We begin with the starting design, a 74-residue minibinder, and how it sits on its target, the bacterial mobilisation domain-containing protein from Aliarcobacter butzleri. Nobody has made or tested any of these binders: the structures are computed, and so is every effect on binding.

The target sequence, possibly one domain of the full protein: MEKRFKRIMFWVDRETFENLEKQRKLSKVSTTNASYLRNLINTRAKNKDLKLISKRMQLNSEVLLDMYGIATNINQIAHALNRDSFHKFDEEKFYEKTEVLTKEVQEIIIELKTQNSYLKGLL
The starting design: MEEEEIEIDKKYIIAILRQLKRIFERLGNPEGAKEADKLIERAENADDKDDIAAIFPEVIAFINKLDKAFMSEE

Co-folded model of the target and the binder:
């Protein structure tokens, strides 16, 4: 015996109805719009830990701020090197190290942005 | 003049290391945070540009460890 609690009825415009039909048929999960909508709502509810997803995005954003600050400070070191402060050192070798460091920081920034873009899609 | 430039290099290197320490703390990695503290102490005790130059490869290696930490998911 199915447990039916409340009937929900509402009007949709043509565009909304056509989108619903299109998405239902692409999913190949449900033969009725009502079943598809129930599935969609319940799947969203079972995409549990929306709170955990949001917390991970917040963590990533806080790390991004620190990584951006790191990149700025690397640029300050590179500017100091151009001020002829290292003529006793191999300035070319030291400048190459600042470029390596910048590359590594940028790769982490890209990864964090990619993760947040993916996580935002789950909300 | 040369002393002023050394203090500027220390300032930015220490700032980078403190930011890295905070990142490791946010990730729940106290060993990484302790490693950052050791490098901060070396930078604070630097007397000349050779000391600063010796720290830079360690910072690069340290950031590479951080990159691997983000690529590792369990």
């Amino acid at each position: 015996m199915e447990k039916r609690f409340k009937r929900i009825m509402f009007w949709v415009d043509r565009e909304t109805f056509e989108n619903l039909e299109k998405q239902r048929k692409l999913s190949k999960v449900s033969t009725t719009n009502a079943s598809y909508l129930r599935n969609l709502i319940n799947t969203r509810a079972k995409n549990k830990d929306l709170k955990l997803i949001s917390k991970r995005m917040q963590l990533n954003s806080e790390v991004l701020l620190d990584m951006y600050g790191i990149a700025t400070n690397i640029n300050q070191i590179a500017h100091a090197l151009n001020r002829d402060s290292f003529h006793k050192f191999d300035e070319e070798k030291f400048y190459e190290k600042t470029e390596v460091l910048t590359k590594e920081v940028q790769e982490i920034i890209i990864e964090l942005k990619t993760q947040n873009s993916y996580l935002k899609g789950l909300l | 003049m040369e002393e002023e430039e050394i203090e500027i290099d220390k300032k930015y290197i220490i700032a980078i290391l403190r930011q890295l320490k905070r990142i490791f703390e946010r990730l729940g990695n106290p060993e990484g945070a302790k490693e950052a503290d050791k490098l901060i102490e070396r930078a604070e005790n630097a007397d000349d540009k050779d000391d600063i130059a010796a720290i830079f490869p360690e910072v690069i290696a340290f950031i590479n460890k951080l990159d691997k930490a983000f690529m590792s998911e369990e």

The binder lays two of its helices, the first and the third, against a largely helical surface. On helix 1, Tyr12 and Ile16 rest against the target's Asn73, Ile74 and Ile77, while Gln19 hydrogen-bonds to Asn73 and to the backbone of Ile70. Further along, Arg22 and Arg26 form salt bridges with the target's Asp66, and Arg26 also pairs with Glu62. On helix 3, Phe56 sits among Ile77, Phe94, Lys97, Thr98 and Leu101, and Phe70 lies against Ile108 and Leu112. Some placements look less comfortable: the binder's Asp67 comes close to the target's Glu104 and Glu107, like charge facing like. This design is our first parent sequence, and each candidate is compared with the parent of the moment.

The first candidate carries Phe56→Ile, in the middle of helix 3. Phe56 touches the target's Ile77, Phe94, Lys97, Thr98 and Leu101. As a variant of the parent sequence, Phe56→Ile is predicted to be an equally effective binder of the target, so the parent stays. Ile56 keeps only Phe94 and Lys97 in the model. It is smaller but still greasy, which may be why the loss of contact costs so little.

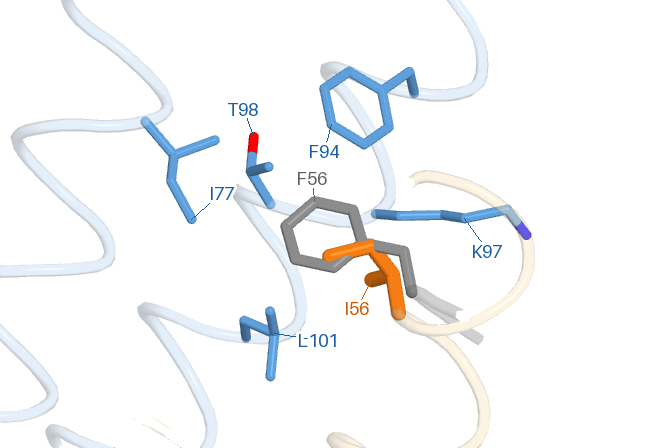
Phe56→Ile beside the target's Ile77, Phe94, Lys97, Thr98 and Leu101, with the old side chain in gray, the new one in orange and the target's residues in blue. In every panel, a dashed line is a polar contact in that particular model; the text counts only contacts that most of the models share.

Next, on helix 1, comes Arg22→Asn/Ile23→Thr. Arg22 forms a salt bridge with the target's Asp66; Ile23 nestles against Val63, Asp66 and Met67. Flagging Arg22→Asn/Ile23→Thr: by prediction, probably indistinguishable from the parent sequence, which we keep. Asn22 now only brushes Asp66, but Thr23 hydrogen-bonds to that same aspartate and still meets Val63 and Met67. The new hydrogen bond may partly make up for the lost salt bridge.

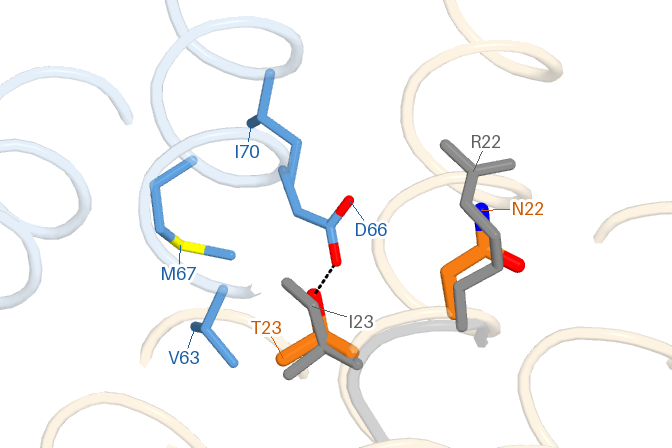
Arg22→Asn/Ile23→Thr, drawn with the target's Val63, Asp66, Met67 and Ile70.

Now to the start of helix 1, and Glu5→Arg. Glu5 leans on the target's Ser85. When introduced into this binder, Glu5→Arg is predicted to improve binding to the target, and the candidate becomes the parent sequence. Arg5 lies against Ala80 and Leu81. Charge is a likely reason: the acidic Asp84 and Glu91 are in this part of the target, and a positive side chain should suit them better than a negative one, although the model shows no salt bridge yet.

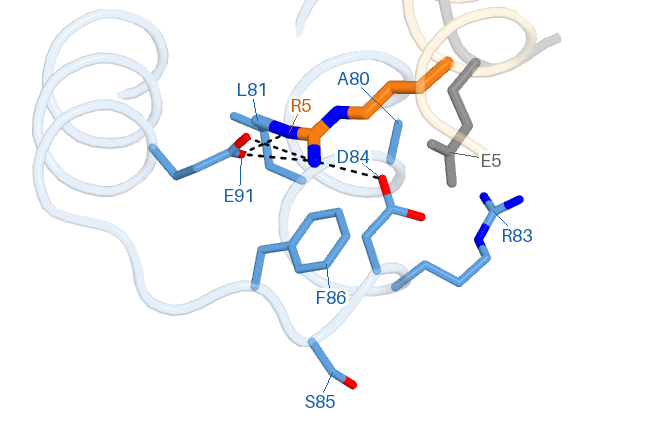
Glu5→Arg near the target's Ala80, Leu81, Arg83, Asp84, Ser85, Phe86 and Glu91.

With Arg5 in place, the next edit is Tyr12→Lys. Tyr12 spreads over the target's Asn73, Gln76 and Ile77. When Tyr12→Lys is modeled, the complex with the target is predicted to be destabilized, and the parent stays. Lys12 hydrogen-bonds to Gln76 and still reaches Ile77, but it loses Asn73. The likely problem is a charged group replacing an aromatic ring beside a greasy isoleucine.

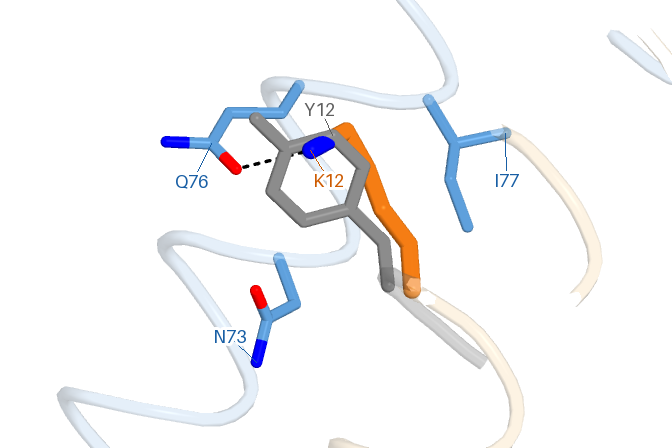
Tyr12→Lys against the target's Asn73, Gln76 and Ile77.

Near the binder's far end, in a loop, we try Glu73→Ser. Glu73 just grazes the target's Gln115. With Glu73→Ser, the binder is predicted to hold the target just as firmly, and the parent is unchanged. Ser73 makes no lasting contact with the target, and since Glu73 made so little, there was probably not much to lose.

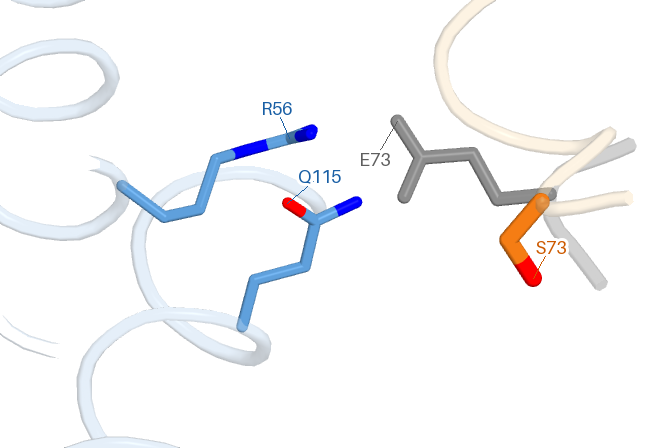
Glu73→Ser, shown with the target's Arg56 and Gln115.

Back on helix 1, the edit is Leu27→Gly. Leu27 makes only slight contact with the target's Leu59. The Leu27→Gly variant: drop; it is predicted to bind the target far worse. Gly27 has no side chain to offer, and Ile63 loses its contact with Glu104. These small changes don't explain so large a fall. Perhaps Leu27 matters more to the binder's own packing than to the interface.

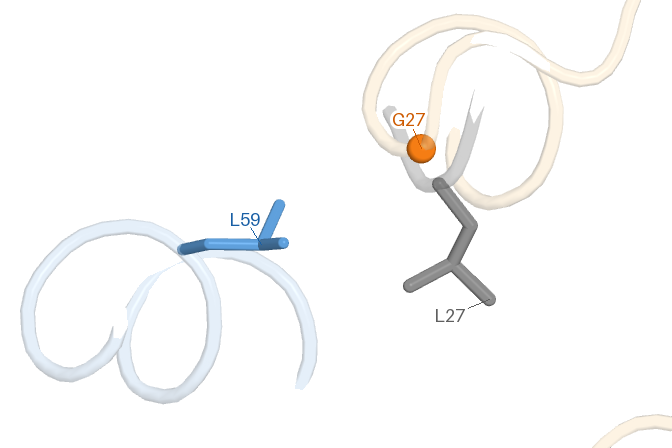
Leu27→Gly beside the target's Leu59.

The next candidate combines Ile13→Leu/Phe56→Tyr/Phe70→Tyr. Ile13 lightly meets the target's Ile77. In the current parent, Phe56 touches Phe94, Lys97, Thr98 and Leu101, and Phe70 covers Ile108 and Leu112. As a variant of the parent sequence, Ile13→Leu/Phe56→Tyr/Phe70→Tyr is predicted to be a weaker binder of the target, so it is set aside. Leu13 behaves much as Ile13 did. Tyr56 loses Thr98, while Tyr70 gains a hydrogen bond to Asn60 but gives up Ile108. Added polarity in greasy surroundings may hurt, though three edits together can't tell us where.

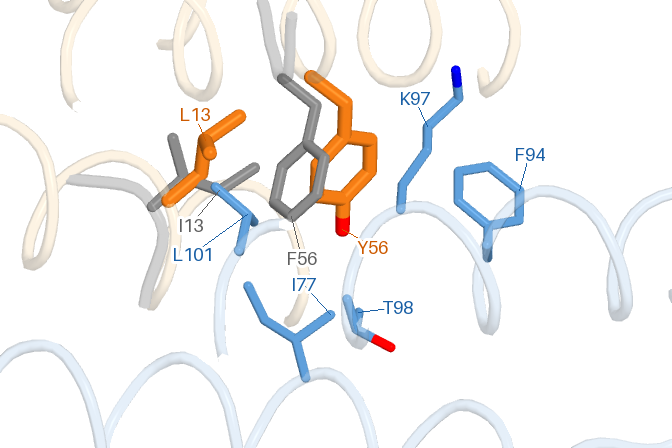
Ile13→Leu/Phe56→Tyr, with the target's Ile77, Phe94, Lys97, Thr98 and Leu101.

Another triple follows: Tyr12→Gln/Ile63→Arg/Asn64→Tyr. Tyr12 holds its place over Asn73, Gln76 and Ile77; Ile63 meets the target's Leu101, Glu104 and Val105; Asn64 only skims Glu104. Flagging Tyr12→Gln/Ile63→Arg/Asn64→Tyr: by prediction, probably far looser than the parent sequence, which remains. The model doesn't settle on a trustworthy placement, so there are no new contacts to read. Putting a large charged side chain where Ile63 met Leu101 may contribute, but the edits aren't separated.

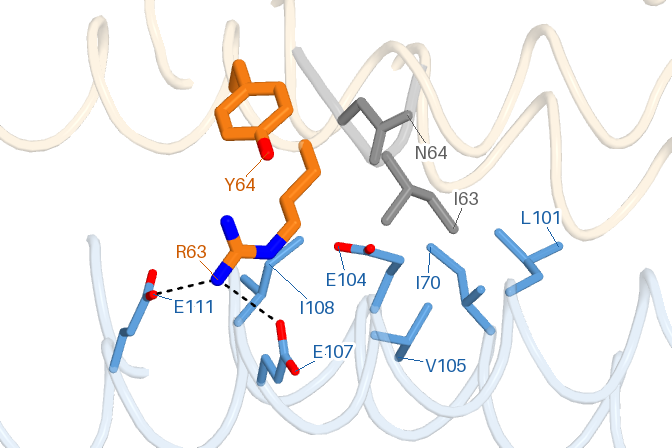
Ile63→Arg/Asn64→Tyr near the target's Ile70, Leu101, Glu104, Val105, Glu107, Ile108 and Glu111.

Next is Ile16→Gly/Phe70→Leu, one edit on each binding helix. Ile16 fills in against the target's Ile70, Asn73 and Ile74; Phe70 covers Ile108 and Leu112. When introduced into this binder, Ile16→Gly/Phe70→Leu is predicted to impair binding to the target severely, and we keep the parent. Again the modelled pose is too uncertain to interpret. Both edits remove greasy bulk, glycine most drastically, and that is the likely theme, without saying which one matters more.

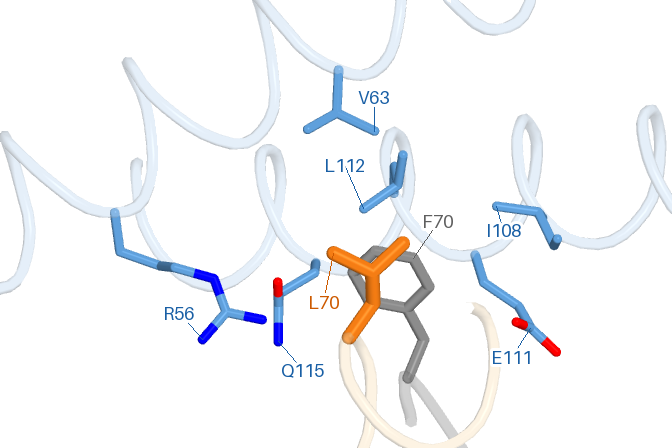
Phe70→Leu with the target's Arg56, Val63, Ile108, Glu111, Leu112 and Gln115.

We move to the two ends of helix 3 with Lys49→Phe/Met71→Arg. In the current parent, Lys49 has only a glancing contact with the target's Glu91, while Met71 leans on Glu111. When Lys49→Phe/Met71→Arg is modeled, the complex with the target is predicted to be stabilized, and this becomes the parent sequence. Phe49 now lies against Leu81, Asp90, Glu91 and Phe94, while Arg71 just reaches Glu107. Elsewhere, the binder's Glu2 pairs with Lys88, and Phe70 gains Val63. An aromatic ring probably suits Leu81 and Phe94, but the two edits arrive together and share the result.

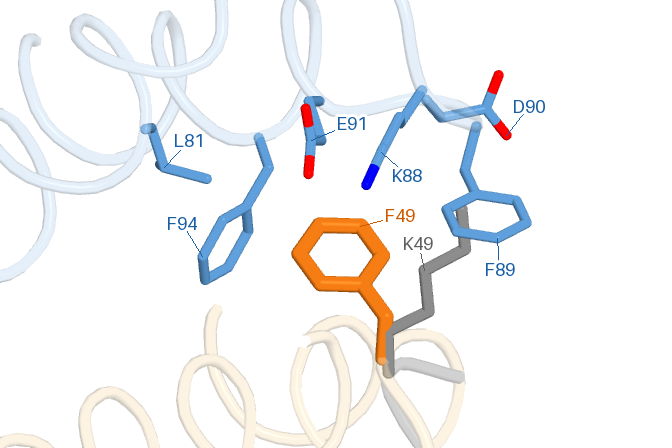
Lys49→Phe beside the target's Leu81, Lys88, Phe89, Asp90, Glu91 and Phe94.

From that parent, we take a single edit on helix 3, Pro57→Asp. Pro57 rests against the target's Lys97. With Pro57→Asp, the binder is predicted to hold the target more firmly, and the edit joins the parent sequence. Asp57 forms a salt bridge with Lys97, and Arg5 now meets Asp84 as well. Opposite charges are the likely reason.

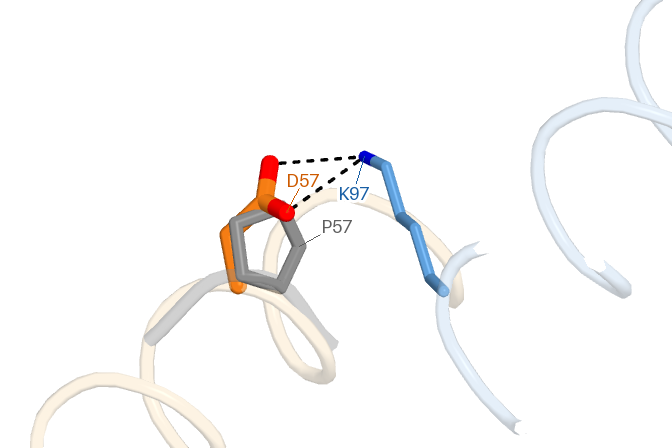
Pro57→Asp facing the target's Lys97.

Helix 1 then takes three edits at once: Tyr12→Phe/Gln19→Arg/Arg26→Glu. Tyr12 covers Asn73, Gln76 and Ile77; Gln19 hydrogen-bonds to Asn73 and to the backbone of Ile70; Arg26 forms salt bridges with the target's Glu62 and Asp66. The Tyr12→Phe/Gln19→Arg/Arg26→Glu variant: drop; it is predicted to bind the target far worse. No reliable pose emerges. Glu26 would bring negative charge to a site lined with Glu62 and Asp66, a plausible source of trouble, but the three edits can't be told apart.

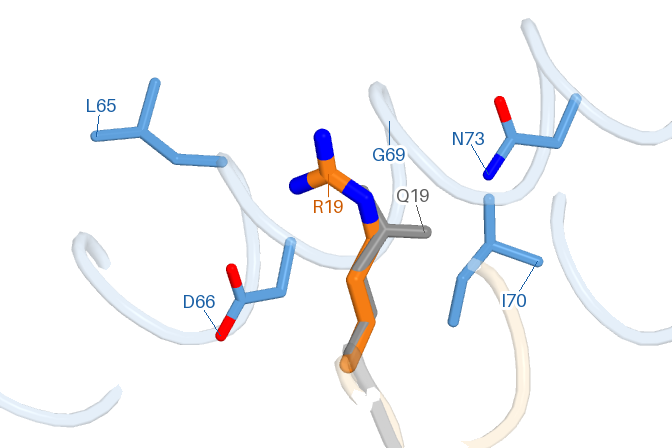
Gln19→Arg among the target's Leu65, Asp66, Gly69, Ile70 and Asn73.

The same stretch is edited differently in Ile23→Leu/Arg26→Tyr. Ile23 touches Val63, Asp66 and Met67; Arg26 lies along Leu59 and Glu62 and keeps its salt bridges with Glu62 and Asp66. As a variant of the parent sequence, Ile23→Leu/Arg26→Tyr is predicted to be a much weaker binder of the target, and the parent holds. Leu23 keeps only Val63. Tyr26 still lies on Leu59 and Glu62, but without a positive charge it forms no salt bridge, which probably counts against it. How much each edit costs remains open.

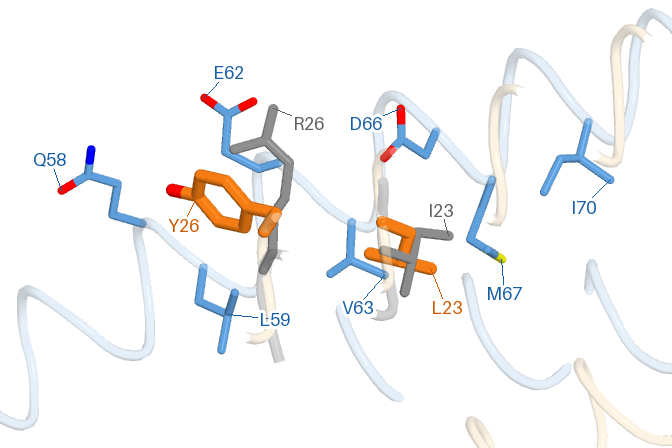
Ile23→Leu/Arg26→Tyr with the target's Gln58, Leu59, Glu62, Val63, Asp66, Met67 and Ile70.

We return to position 57 with Asp57→Asn. Asp57 holds its salt bridge with the target's Lys97. Flagging Asp57→Asn: by prediction, probably indistinguishable from the parent sequence, which stays. Asn57 replaces the salt bridge with a hydrogen bond to Lys97. A polar partner for that lysine may be enough here, with or without the full charge.

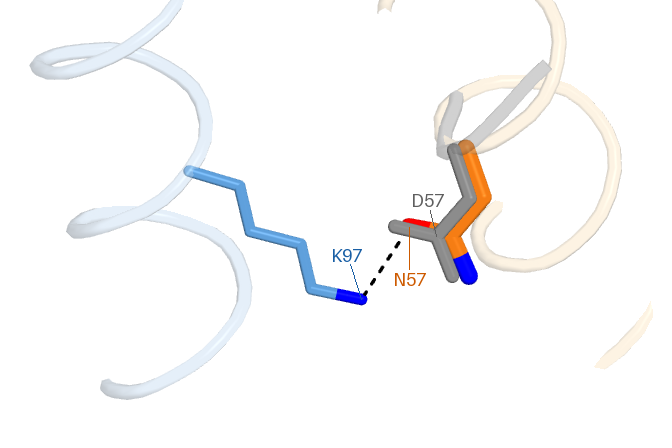
Asp57→Asn beside the target's Lys97.

Now Arg22→Asn is tried alone. Arg22 forms a salt bridge with the target's Asp66. When introduced into this binder, Arg22→Asn is predicted to have no effect on binding to the target, and the parent is unchanged. Asn22 hardly reaches Asp66. Arg26 also pairs with that aspartate, so Arg22's positive charge may be partly redundant.

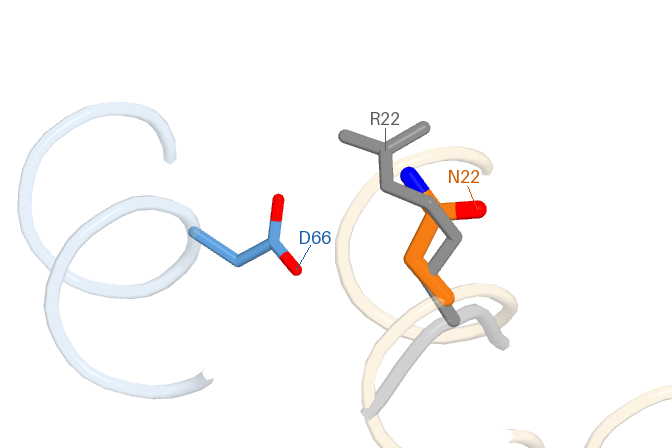
Arg22→Asn near the target's Asp66.

The next candidate joins Arg5→Lys/Tyr12→Asn/Asp50→Asn. Arg5 now forms salt bridges with the target's Asp84 and Glu91; Tyr12 covers Asn73, Gln76 and Ile77; Asp50 sits close to the like-charged Asp90. When Arg5→Lys/Tyr12→Asn/Asp50→Asn is modeled, the complex with the target is predicted to be unaffected, and we keep the parent. Lys5 retains Glu91 but not Asp84. Asn12 still covers its three neighbors and hydrogen-bonds to Asn73, though Gln19 loses its own bond there. Lysine keeps the positive charge at position 5, which may help explain the balance.

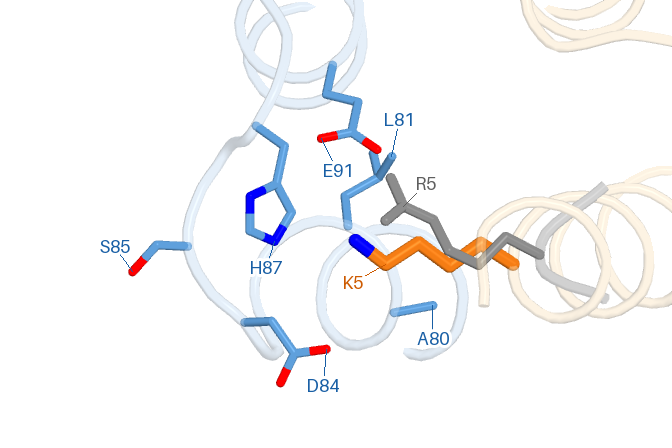
Arg5→Lys with the target's Ala80, Leu81, Asp84, Ser85, His87 and Glu91.

Phe56→Tyr comes back, this time alone. Phe56 sits against Phe94, Lys97, Thr98 and Leu101. With Phe56→Tyr, the binder is predicted to hold the target less firmly, so the parent stays. Tyr56 keeps all those neighbors and adds Ile77, yet Arg5 loses its salt bridges with Asp84 and Glu91. The added hydroxyl is probably unwelcome in so greasy a spot.

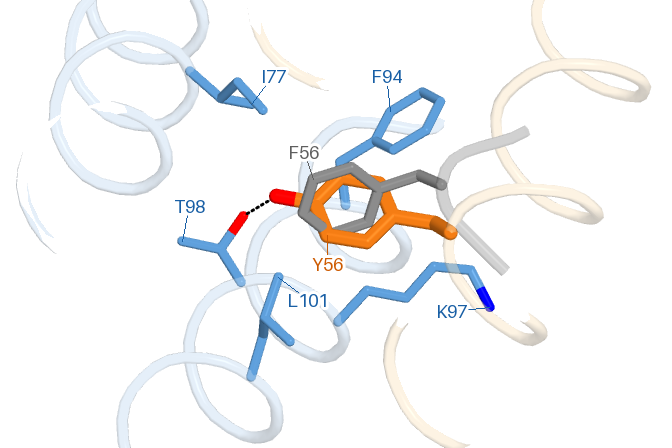
Phe56→Tyr among the target's Ile77, Phe94, Lys97, Thr98 and Leu101.

On helix 1 we trim a side chain with Leu20→Ala. Leu20 rests against the target's Ile70. The Leu20→Ala variant: no gain, no loss, by prediction, and the parent remains. Ala20 has only a faint contact with Ile70. Small gains and losses appear elsewhere, and this position probably sits at the edge of what matters.

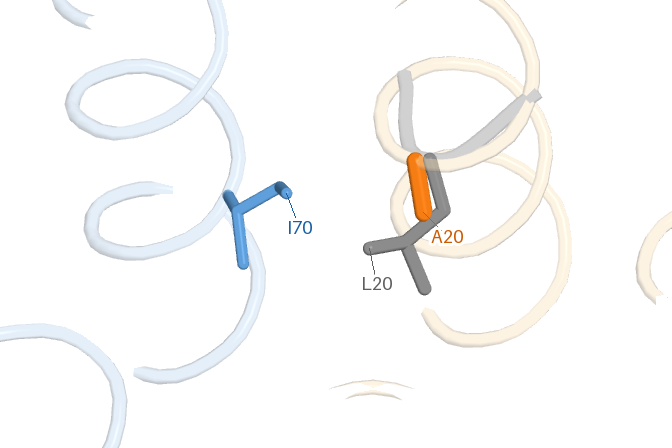
Leu20→Ala beside the target's Ile70.

Then comes Asp9→Ser/Ile52→Met/Ile63→Ala. Asp9 lightly touches the target's Ile77 and Phe94; Ile52 leans on Phe94; Ile63 meets Leu101, Glu104 and Val105. As a variant of the parent sequence, Asp9→Ser/Ile52→Met/Ile63→Ala is predicted to be a stronger binder of the target, and it becomes the parent sequence. Ser9 and Met52 both lie against Phe94, Ala63 keeps only slight contacts, and Arg5 gains Ala80 and Leu81. Removing a charge beside Phe94 may help, but the three edits aren't separated.

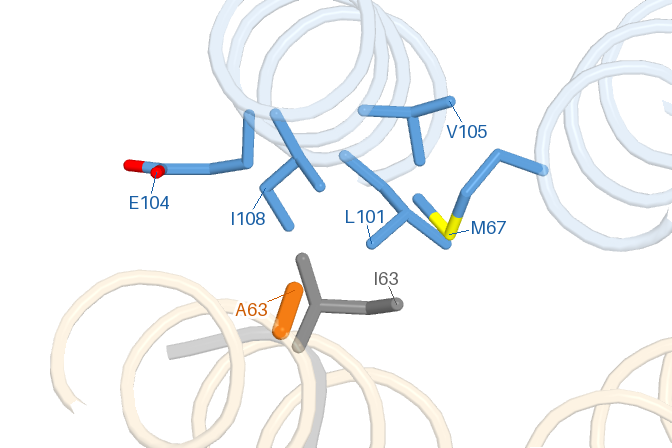
Ile63→Ala with the target's Met67, Leu101, Glu104, Val105 and Ile108.

That candidate is the best design overall, predicted to bind far better than the start. It carries Glu5→Arg, Asp9→Ser, Lys49→Phe, Ile52→Met, Pro57→Asp, Ile63→Ala and Met71→Arg. In its model, Arg71 now forms a salt bridge with the target's Glu111.

The final design: MEEERIEISKKYIIAILRQLKRIFERLGNPEGAKEADKLIERAENADDFDDMAAIFDEVIAFANKLDKAFRSEE

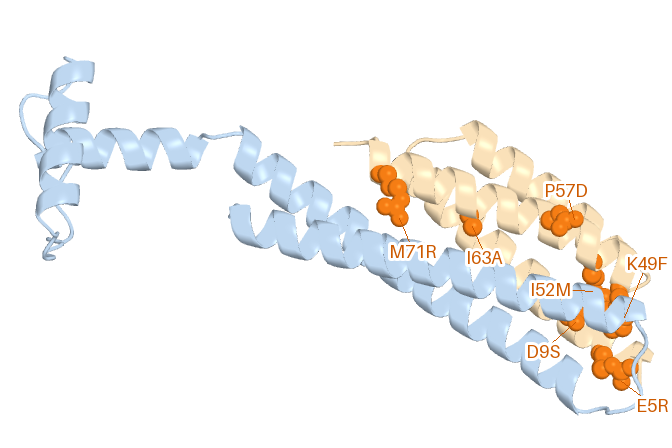
The whole final complex, with the target in pale blue, the binder in pale orange, and the side chains that differ from the start as orange spheres.

So what does this target want from a binder? The predictions favor a greasy core with charges matched around it. At position 56, facing Phe94 and Lys97, phenylalanine or isoleucine serves, while tyrosine is disfavored, alone and in combination. Phenylalanine at 49 looks good near Leu81 and Phe94, though it came with Arg71. Keeping Ile16 and Phe70 seems wise, but their losses were only tested alongside other edits.

Around that core, position 5 wants a positive charge for Asp84 and Glu91; arginine wins there, and lysine is tolerated in company. Position 57 wants a polar partner for Lys97, either aspartate or asparagine. Arginine at 26 probably earns its place against Glu62 and Asp66, since both candidates lacking it fall far, though never with that edit alone. Arg22 and Leu20 have more freedom.

Avoid lysine at position 12; asparagine passes there, but only in a combination. Avoid glycine at 27, even though that residue hardly meets the target. Position 63 accepts alanine in a winning set, whereas arginine appears in a losing one. Finally, be wary of adding negative charge near Glu62, Asp66 or Asp90, and place it opposite Lys88 or Lys97 instead.